Student: I'd like to learn what makes a nanobody better against one target, the DUF7344 domain-containing protein from Halosimplex. The sequence I have may be just one domain of it.
Target sequence: MTVDDEDELDTAFELLADRRRRAVVEFLRAAPRGALELPALVDAVATECEADPDALASSLHHRHLPKLDDAGVVEFDREEGVVSYDSHPLVERCLDVAQSYRSDQWMHRSSKSD
Starting nanobody: QVQLVESGGGLVQAGGSLRLSCAASGSTLSSYWVGWYRQAPGKQREVVATSFRSGYTAYADSVKGRFTISRDNDKNTVDLQMNNLKPEDTADYYCRADLWRGYDLEATYWGQGTQVTVSS

The two are predicted to dock like this:
Amino acid sequence: MTVDDEDELDTAFELLADRRRRAVVEFLRAAPRGALELPALVDAVATECEADPDALASSLHHRHLPKLDDAGVVEFDREEGVVSYDSHPLVERCLDVAQSYRSDQWMHRSSKSD
Amino acid sequence: QVQLVESGGGLVQAGGSLRLSCAASGSTLSSYWVGWYRQAPGKQREVVATSFRSGYTAYADSVKGRFTISRDNDKNTVDLQMNNLKPEDTADYYCRADLWRGYDLEATYWGQGTQVTVSS
Repeated sequence: MTVDDEDELDTAFELLADRRRRAVVEFLRAAPRGALELPALVDAVATECEADPDALASSLHHRHLPKLDDAGVVEFDREEGVVSYDSHPLVERCLDVAQSYRSDQWMHRSSKSD
Repeated sequence: QVQLVESGGGLVQAGGSLRLSCAASGSTLSSYWVGWYRQAPGKQREVVATSFRSGYTAYADSVKGRFTISRDNDKNTVDLQMNNLKPEDTADYYCRADLWRGYDLEATYWGQGTQVTVSS
């Protein structure tokens, strides 16, 4: 593992430490073509995650999408209002591990006696 | 515990139609994000159509205008109407349902798949 590989890993962990950023990437991964207009992305995430759409729109537009864009995980076109995701193998692996871990924890909790 | 069962696959002539259905037991699909995926031999699984709880739907470019995803809450199904089928649509088709809790993707469920073969 090179120094550049370690920096990339640190960046991925930092980006994925926020639940909203993880959710955004998961919704974009699930969208055909990997792209959504910002209003559609906000509406989808707010509905699916039961979040306040106005607060979500503000935080995505001003904090989370720029951070994801700066790291090259998404492409955020502010002029056209489109967010797109093209495959990011490291981020995808991290998200898949988190999902697998959460599913295992859910199964164990479901089988636990009180 | 949610179980998904796909049905409606089969052999059809090019230009024909099929309707796939994803039925759930153990929970209601109205609470879930649902997507239809497909995997042709030797290819990666790809998303074909999605149905968000919000009512938003999206389609892969290769099927837009030909496929329609729809929900039937009475039957607890999410269906994929496939019209004007092409040999390129030949694949195993899978239903996926995601349960979100807040911003956490709590669970993802997959069906076992249904085969669609489109002959030329």
How does the starting design sit, and where does that picture come from?

Tutor: Everything here is computed, not measured: the structures come from a structure prediction model, and each effect comes from comparing the scores it gives the interfaces. Whether any of these designs really binds is unknown. Residues are numbered sequentially along each chain.

In the model, the nanobody's CDR3 does much of the work. Its W100 lies against the target's A23, E26, F27, E48 and C49, and its Y103 covers a broad patch including the target's R19, R20, A23 and C49. Next to them, the binder's D104 forms salt bridges with three target arginines, R19, R22 and R102. In CDR2, the binder's F52 rests on the target's F27 and A44, R53 hydrogen-bonds to the backbone of T47 and E48, and Y56 meets L36 and A40. The binder's W33, in CDR1, sits on A30. This starting design is the first reference; a trial replaces it only if the predictions favor the change.

Student: Trial 1 is W33P/W100F, one mutation in CDR1 and one in CDR3. What happens?

Tutor: The pair is predicted to impair binding severely, so the reference stays. W33 touches the target's A30, while W100 covers A23, E26, F27, E48 and C49. The model finds no trustworthy arrangement for the variant, so there are no new contacts to read. Phenylalanine is smaller than tryptophan and probably fills that broad site less well, but the trial can't separate the two mutations.

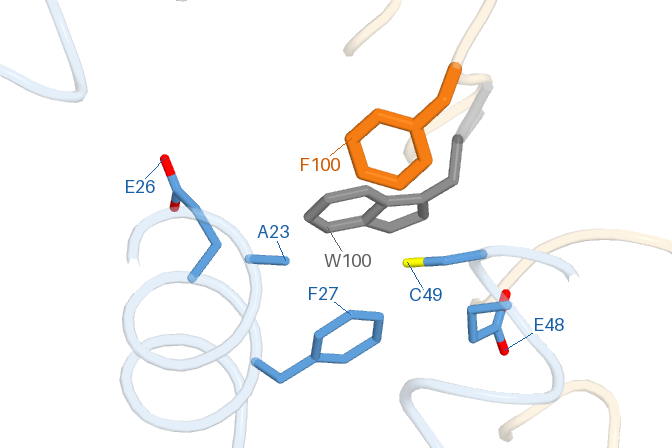
W100F laid onto the earlier design's pose, with the old side chain in gray, the new one in orange and the target's A23, E26, F27, E48 and C49 in blue. These views use one predicted model apiece and draw its polar contacts as dashes; the description keeps to bonds found in a majority of the models.

Student: Trial 2 is F52K/T108I, in CDR2 and CDR3. How does it do?

Tutor: Binding is predicted to be much impaired, and the reference is unchanged. The binder's F52 lies on the target's F27 and A44, both nonpolar, whereas T108 only grazes Q99. Again the model commits to no pose. A likely reason is that lysine brings a positive charge to a greasy contact, though T108I may contribute.

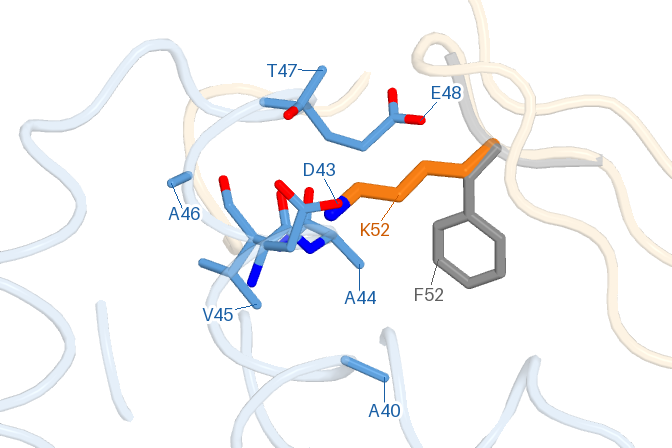
F52K laid onto the earlier design's pose, with the target's A40, D43, A44, V45, A46, T47 and E48.

Student: Trial 3 is Y32F/T108G, in CDR1 and CDR3. Does it help?

Tutor: No, it is predicted to impair binding by a wide margin, and the reference holds. That is hard to explain from contacts: Y32 merely brushes the target's E48, and T108 merely brushes Q99. With no dependable pose for the variant, the cause stays open.

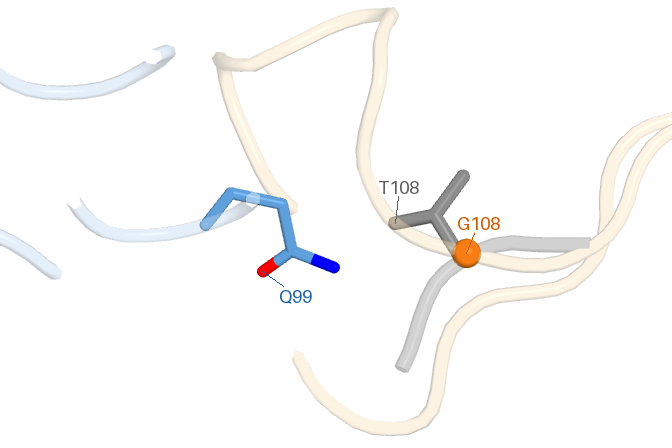
T108G laid onto the earlier design's pose, with the target's Q99.

Student: Trial 4 is Y56V/E106L, in CDR2 and CDR3. What do the predictions say?

Tutor: This pair is predicted to improve binding, and it becomes the new reference. At 106, the acidic side chain touches the target's W106; leucine touches both R102 and W106, and its backbone hydrogen-bonds to S103. V56 keeps the contact with A40 but gives up L36, which the binder's F52 now reaches. The side chain of the binder's T50 also gains a hydrogen bond to the backbone of A30. There are losses too, including the salt bridge from D104 to R19. A nonpolar leucine plausibly suits the aromatic W106 better than a charged glutamate, but the gain belongs to the pair.

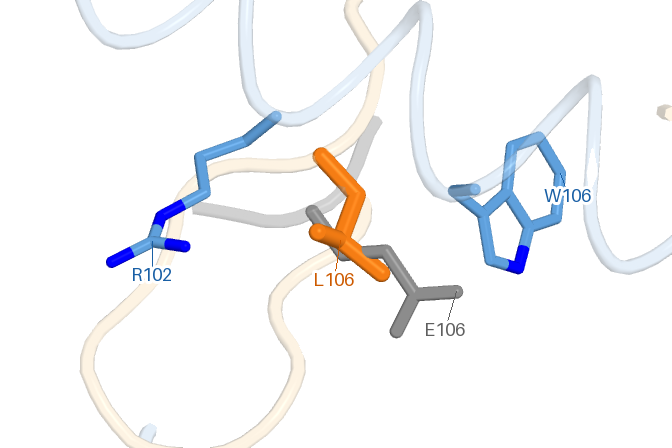
E106L, with the target's R102 and W106.

Student: Trial 5 is Y59W/L105I, in CDR2 and CDR3. Is it kept?

Tutor: It isn't; the pair is predicted to impair binding heavily. Yet the contacts look harmless. I105 still meets the target's Q99 and adds E26, and W59 grazes P32 where Y59 grazes both P32 and R33. The binder's Y103 even gains A23. Nothing in this list accounts for so large a drop.

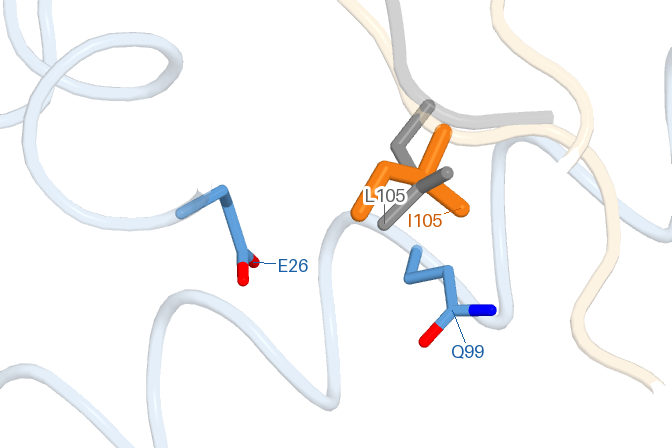
L105I, with the target's E26 and Q99.

Student: Trial 6 is Y59K/W100Y, again in CDR2 and CDR3. What is the outcome?

Tutor: It is far worse than the reference in predicted binding, and it is dropped. Tyrosine at 100 keeps the target's F27 and C49 but loses A23, E26 and E48. K59 only skims P32. The binder's D104 regains its salt bridge with R19, and L105 picks up E26, but neither rescues the variant. The smaller ring at 100 probably leaves part of the site uncovered, with Y59K as a possible second cause.

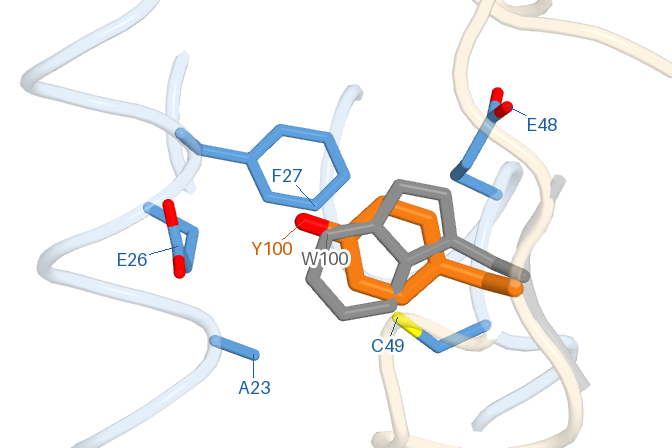
W100Y, with the target's A23, E26, F27, E48 and C49.

Student: Trial 7 is S31N/L99S, in CDR1 and CDR3. Better or worse?

Tutor: Worse: the pair is predicted to impair binding, though less drastically than the earlier failures. The reference keeps its place. L99 rests on the target's W106, while S99 just touches R102. N31 has no lasting contact, and S31 had only a slight one with E48. The whole pose shifts, and the binder's Y103 lets go of R19 and R20. Swapping a nonpolar side chain for a small polar one beside a tryptophan probably costs something, but the shift blurs the reading.

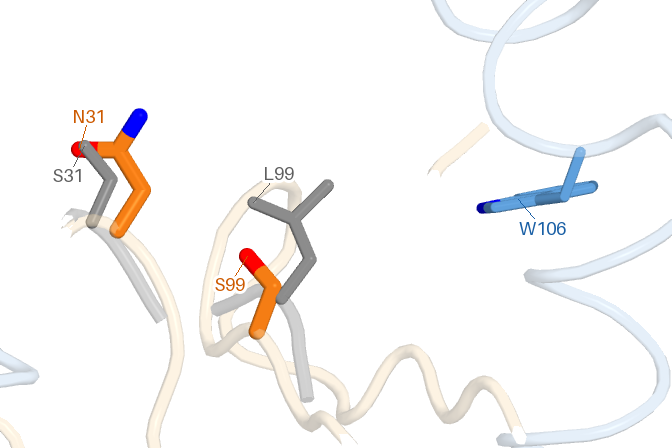
S31N and L99S, with the target's W106.

Student: Trial 8 is Y32F/D98Y, in CDR1 and CDR3. Where does it land?

Tutor: It is predicted to improve binding and becomes the new reference. D98 barely meets the target's E48, another acid; Y98 instead settles on A30. F32 has no steady contact of its own. The binder's W33 adds F27, while R53 loses its hold on T47 but keeps E48. Removing a negative charge from near E48 and adding an aromatic ring is a reasonable explanation, though the two mutations are not tested apart. Y32F also appears in trial 3, so its effect seems to depend on what accompanies it.

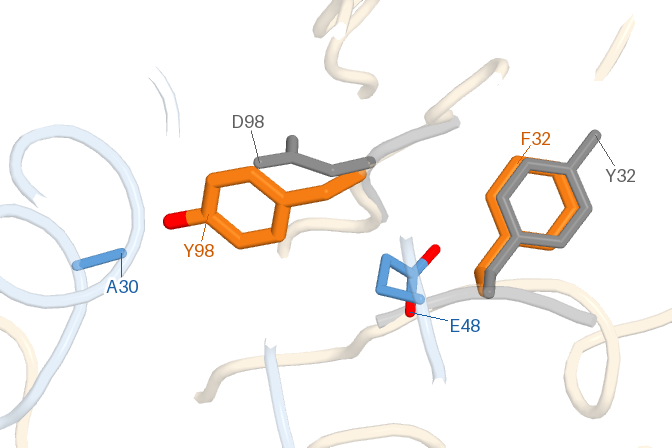
Y32F and D98Y, with the target's A30 and E48.

Student: Trial 9 is T50W/R101L, in CDR2 and CDR3. How does that fare?

Tutor: Badly: the predicted impairment is large, and the reference remains. T50's side chain hydrogen-bonds to the backbone of the target's A30, and R101 lies near W106 with little contact. The variant has no pose worth reading. Tryptophan is much bulkier than threonine and may not fit beside A30, but R101L could matter as well.

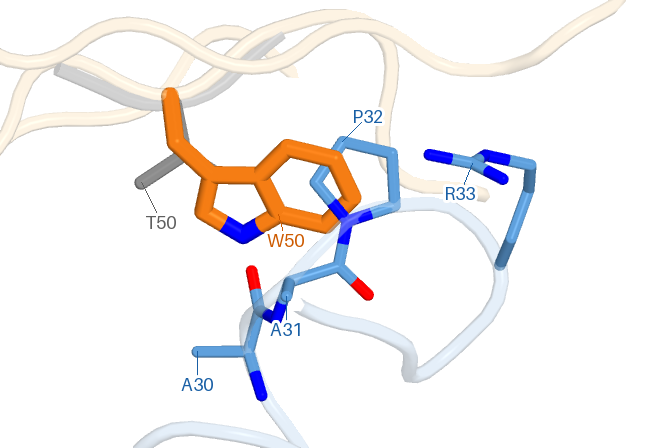
T50W laid onto the earlier design's pose, with the target's A30, A31, P32 and R33.

Student: Trial 10 is F32K/R53P, in CDR1 and CDR2. What changes?

Tutor: The pair is predicted to impair binding, clearly but not among the worst, and it is not adopted. R53 holds the target's E48 through a salt bridge. Proline has no charge to offer, so that bridge goes, though P53 still touches T47 and E48. K32 comes only lightly against E48. The binder's Y103 gains A23 and V45, which doesn't make up the difference. The lost salt bridge is the likeliest cost.

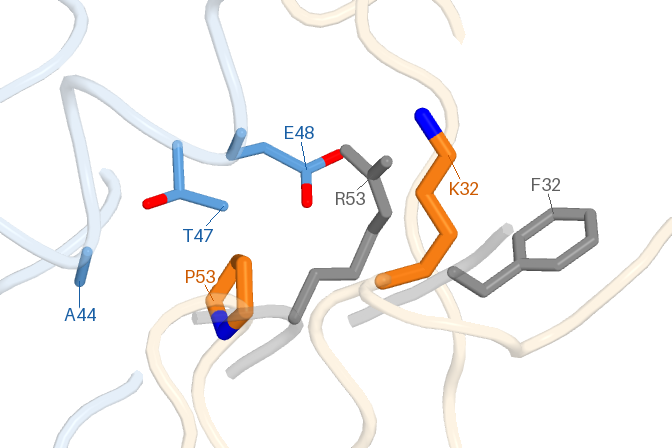
F32K and R53P, with the target's A44, T47 and E48.

Student: Trial 11 is Y59F/G102Y, in CDR2 and CDR3. Does it pass?

Tutor: It doesn't; binding is predicted to be severely impaired. F59 touches the target's P32 and R33 as faintly as Y59 does. Y102 shifts a light contact from E48 and C49 to R102. Around them, the binder's F52 loses A44, D104 no longer lies against R102, and L105 trades Q99 for R102. A large side chain in place of glycine may disturb its neighbors, but the contacts don't settle it.

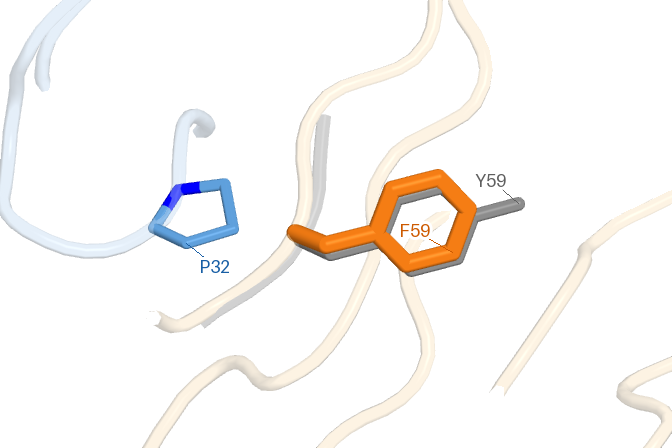
Y59F, with the target's P32.

Student: Trial 12 is S31N/W33P, both in CDR1. What do you see?

Tutor: An improvement in predicted binding, and so a new reference. W33 touches the target's F27 and A30; P33 moves to E48, and N31 brushes E48 too. In CDR3, Y103 regains A23 and L105 gains E26, while L106 loses a backbone hydrogen bond to Q99. Perhaps the smaller proline lets CDR3 settle closer, but that is only an inference. Both mutations also occur in earlier trials that failed beside different partners: W33P with W100F, and S31N with L99S.

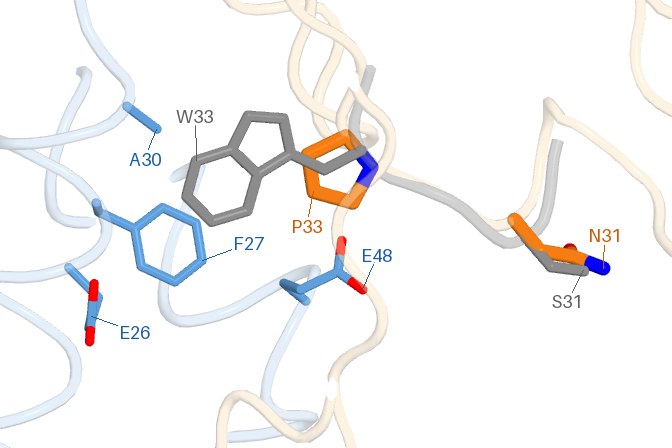
S31N and W33P, with the target's E26, F27, A30 and E48.

Student: Trial 13 is A58W/R101F, in CDR2 and CDR3. What is predicted?

Tutor: A large impairment, so the reference doesn't move. A58 is a small residue against the target's P32, and R101 lies on W106. The model offers no firm placement for the variant. Tryptophan is far larger than alanine and may simply not fit, though the loss of R101 can't be excluded.

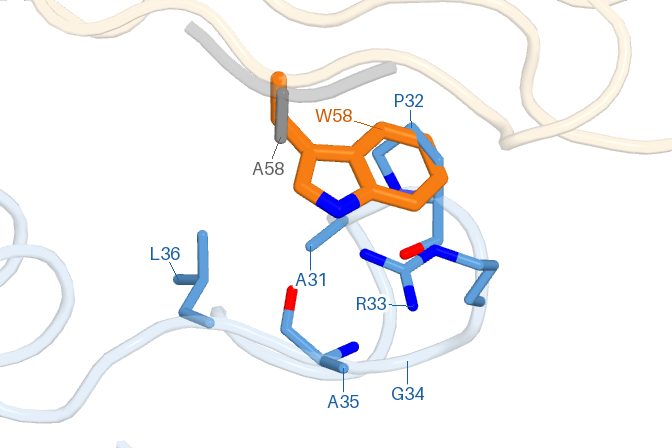
A58W laid onto the earlier design's pose, with the target's A31, P32, R33, G34, A35 and L36.

Student: Trial 14 is Y59M/Y103R, in CDR2 and CDR3. And this one?

Tutor: It is predicted to impair binding greatly and is set aside. Y103 covers the target's R19, R20, A23 and C49. R103 loses A23 and brings its positive charge close to R19, which is also positive. That repulsion is a natural suspect. M59 still makes slight contact with P32, and its share of the damage is unknown.

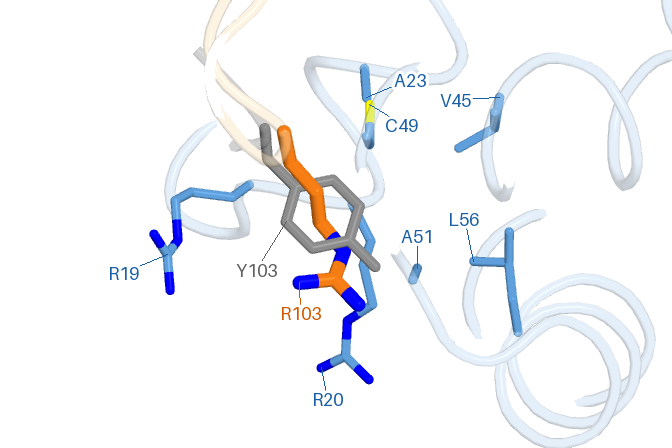
Y103R, with the target's R19, R20, A23, V45, C49, A51 and L56.

Student: Trial 15 is T50P/Y59F, both in CDR2. Any better?

Tutor: Far from it: predicted binding falls sharply, and the reference survives. Proline has no hydroxyl, so it can't replace the hydrogen bond from T50's side chain to the backbone of the target's A30. That fits the result, but the variant has no reliable pose to confirm it, and Y59F changes at the same time.

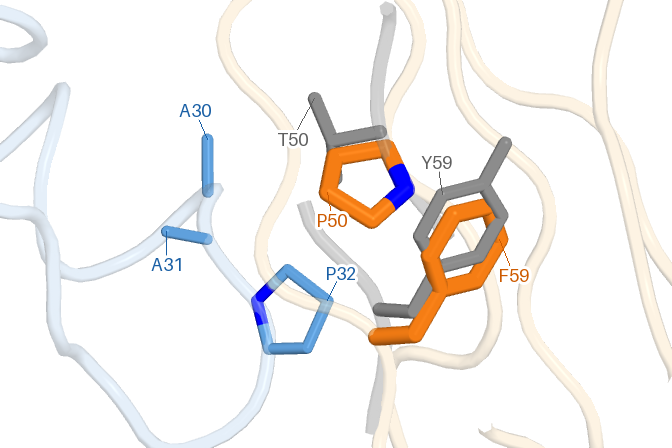
T50P and Y59F laid onto the earlier design's pose, with the target's A30, A31 and P32.

Student: Trial 16 is G102W/L106N, both in CDR3. What happens there?

Tutor: Binding is predicted to suffer badly, and nothing is carried forward. G102 lightly touches the target's E48 and C49, while L106 lies on R102 and W106. No convincing complex emerges for the variant. Polar asparagine probably suits W106 less well than leucine, and a bulky tryptophan at 102 may crowd the interface. Either could be responsible.

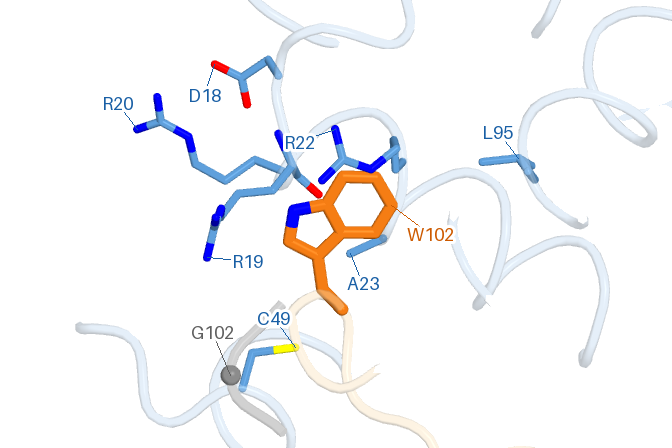
G102W laid onto the earlier design's pose, with the target's D18, R19, R20, R22, A23, C49 and L95.

Student: Trial 17 is T50K/R53Y, both in CDR2. Does the reference change?

Tutor: It stays, because the pair is predicted to impair binding strongly. Two anchors are altered together: T50's hydrogen bond to the backbone of A30 and R53's salt bridge with the target's E48. Tyrosine is uncharged and can't keep that bridge. The variant's own pose is too uncertain to show what replaces these contacts.

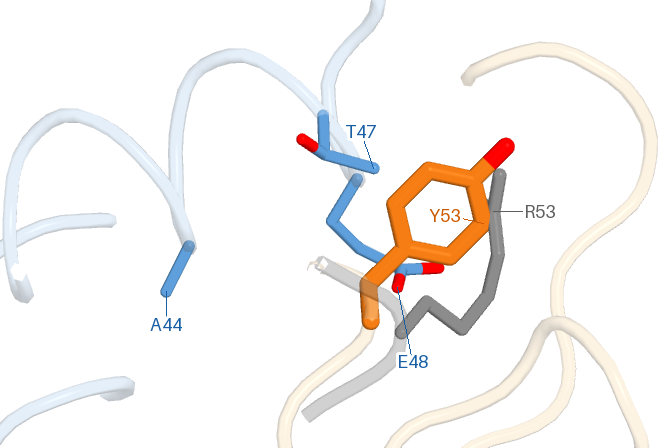
R53Y laid onto the earlier design's pose, with the target's A44, T47 and E48.

Student: Trial 18 is D104S/L106M, both in CDR3. What is the verdict?

Tutor: Much poorer predicted binding, so it is rejected. D104 forms salt bridges with the target's R22 and R102. Serine, being uncharged, loses both and only touches R102. M106 keeps R102 and the backbone hydrogen bond to S103 but lets go of W106. The missing charge is the more obvious loss, though both mutations cost contacts.

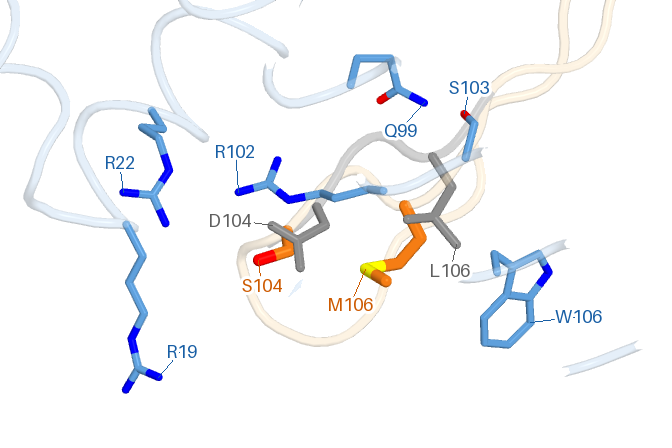
D104S and L106M, with the target's R19, R22, Q99, R102, S103 and W106.

Student: Trial 19 is P33H/W100Y, in CDR1 and CDR3. How does it turn out?

Tutor: It is predicted to impair binding by a large margin, and the reference stands. The nanobody takes up a different pose. H33 hydrogen-bonds to the target's E37 and touches A40, while Y100 leaves its old site for E37, P39 and A40. Tyrosine may be too small to hold the tryptophan's place, but P33H could also drive the move.

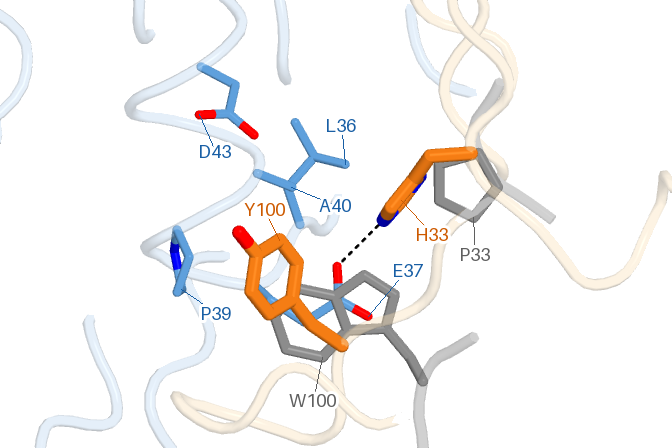
P33H and W100Y, with the old binder laid onto the new pose and the target's L36, E37, P39, A40 and D43.

Student: That is the last trial. Which design is best overall?

Tutor: The reference set by S31N/W33P. It carries six mutations from the start, S31N/Y32F/W33P/Y56V/D98Y/E106L, and is predicted to bind far better than the starting design.
Final nanobody: QVQLVESGGGLVQAGGSLRLSCAASGSTLSNFPVGWYRQAPGKQREVVATSFRSGVTAYADSVKGRFTISRDNDKNTVDLQMNNLKPEDTADYYCRAYLWRGYDLLATYWGQGTQVTVSS

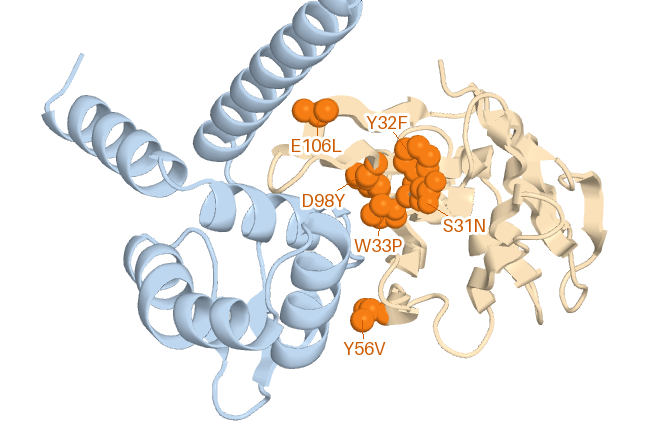
The whole final complex, with the target in pale blue, the binder in pale orange and the side chains that differ from the start as orange spheres.

Student: So what does this target want from a binder?

Tutor: The predictions favor a large aromatic side chain at the center, charges matched around it, and small residues where space looks tight. Every trial changes two residues, so these lessons are leanings rather than proofs.

Keep W100, which covers the target's A23, E26, F27, E48 and C49. Phenylalanine fails there once and tyrosine twice, always with a partner mutation. Keep Y103 against R19, R20, A23 and C49, and avoid a positive charge there. Keep an acid at 104 for R22 and R102, and a positive charge at 53 for E48. At 52, a nonpolar aromatic suits F27, L36 and A44; lysine does not appear to.

Near the target's W106, leucine looks right at 106: it arrives in a winning pair, while asparagine and methionine appear in losing ones. L99 and R101 are also best left alone. At 98, tyrosine on A30 is favored over an acid near E48. Valine at 56 and proline at 33 belong to winning pairs too, but proline also appears in a losing one, so its neighbors matter.

Keep threonine at 50, where tryptophan, proline and lysine all accompany large losses. Avoid bulk at 58 and 102. Finally, leave Y59 in place. It hardly touches the target, yet all five trials that change it do much worse. The partner mutations may be to blame, and the contacts don't tell us why.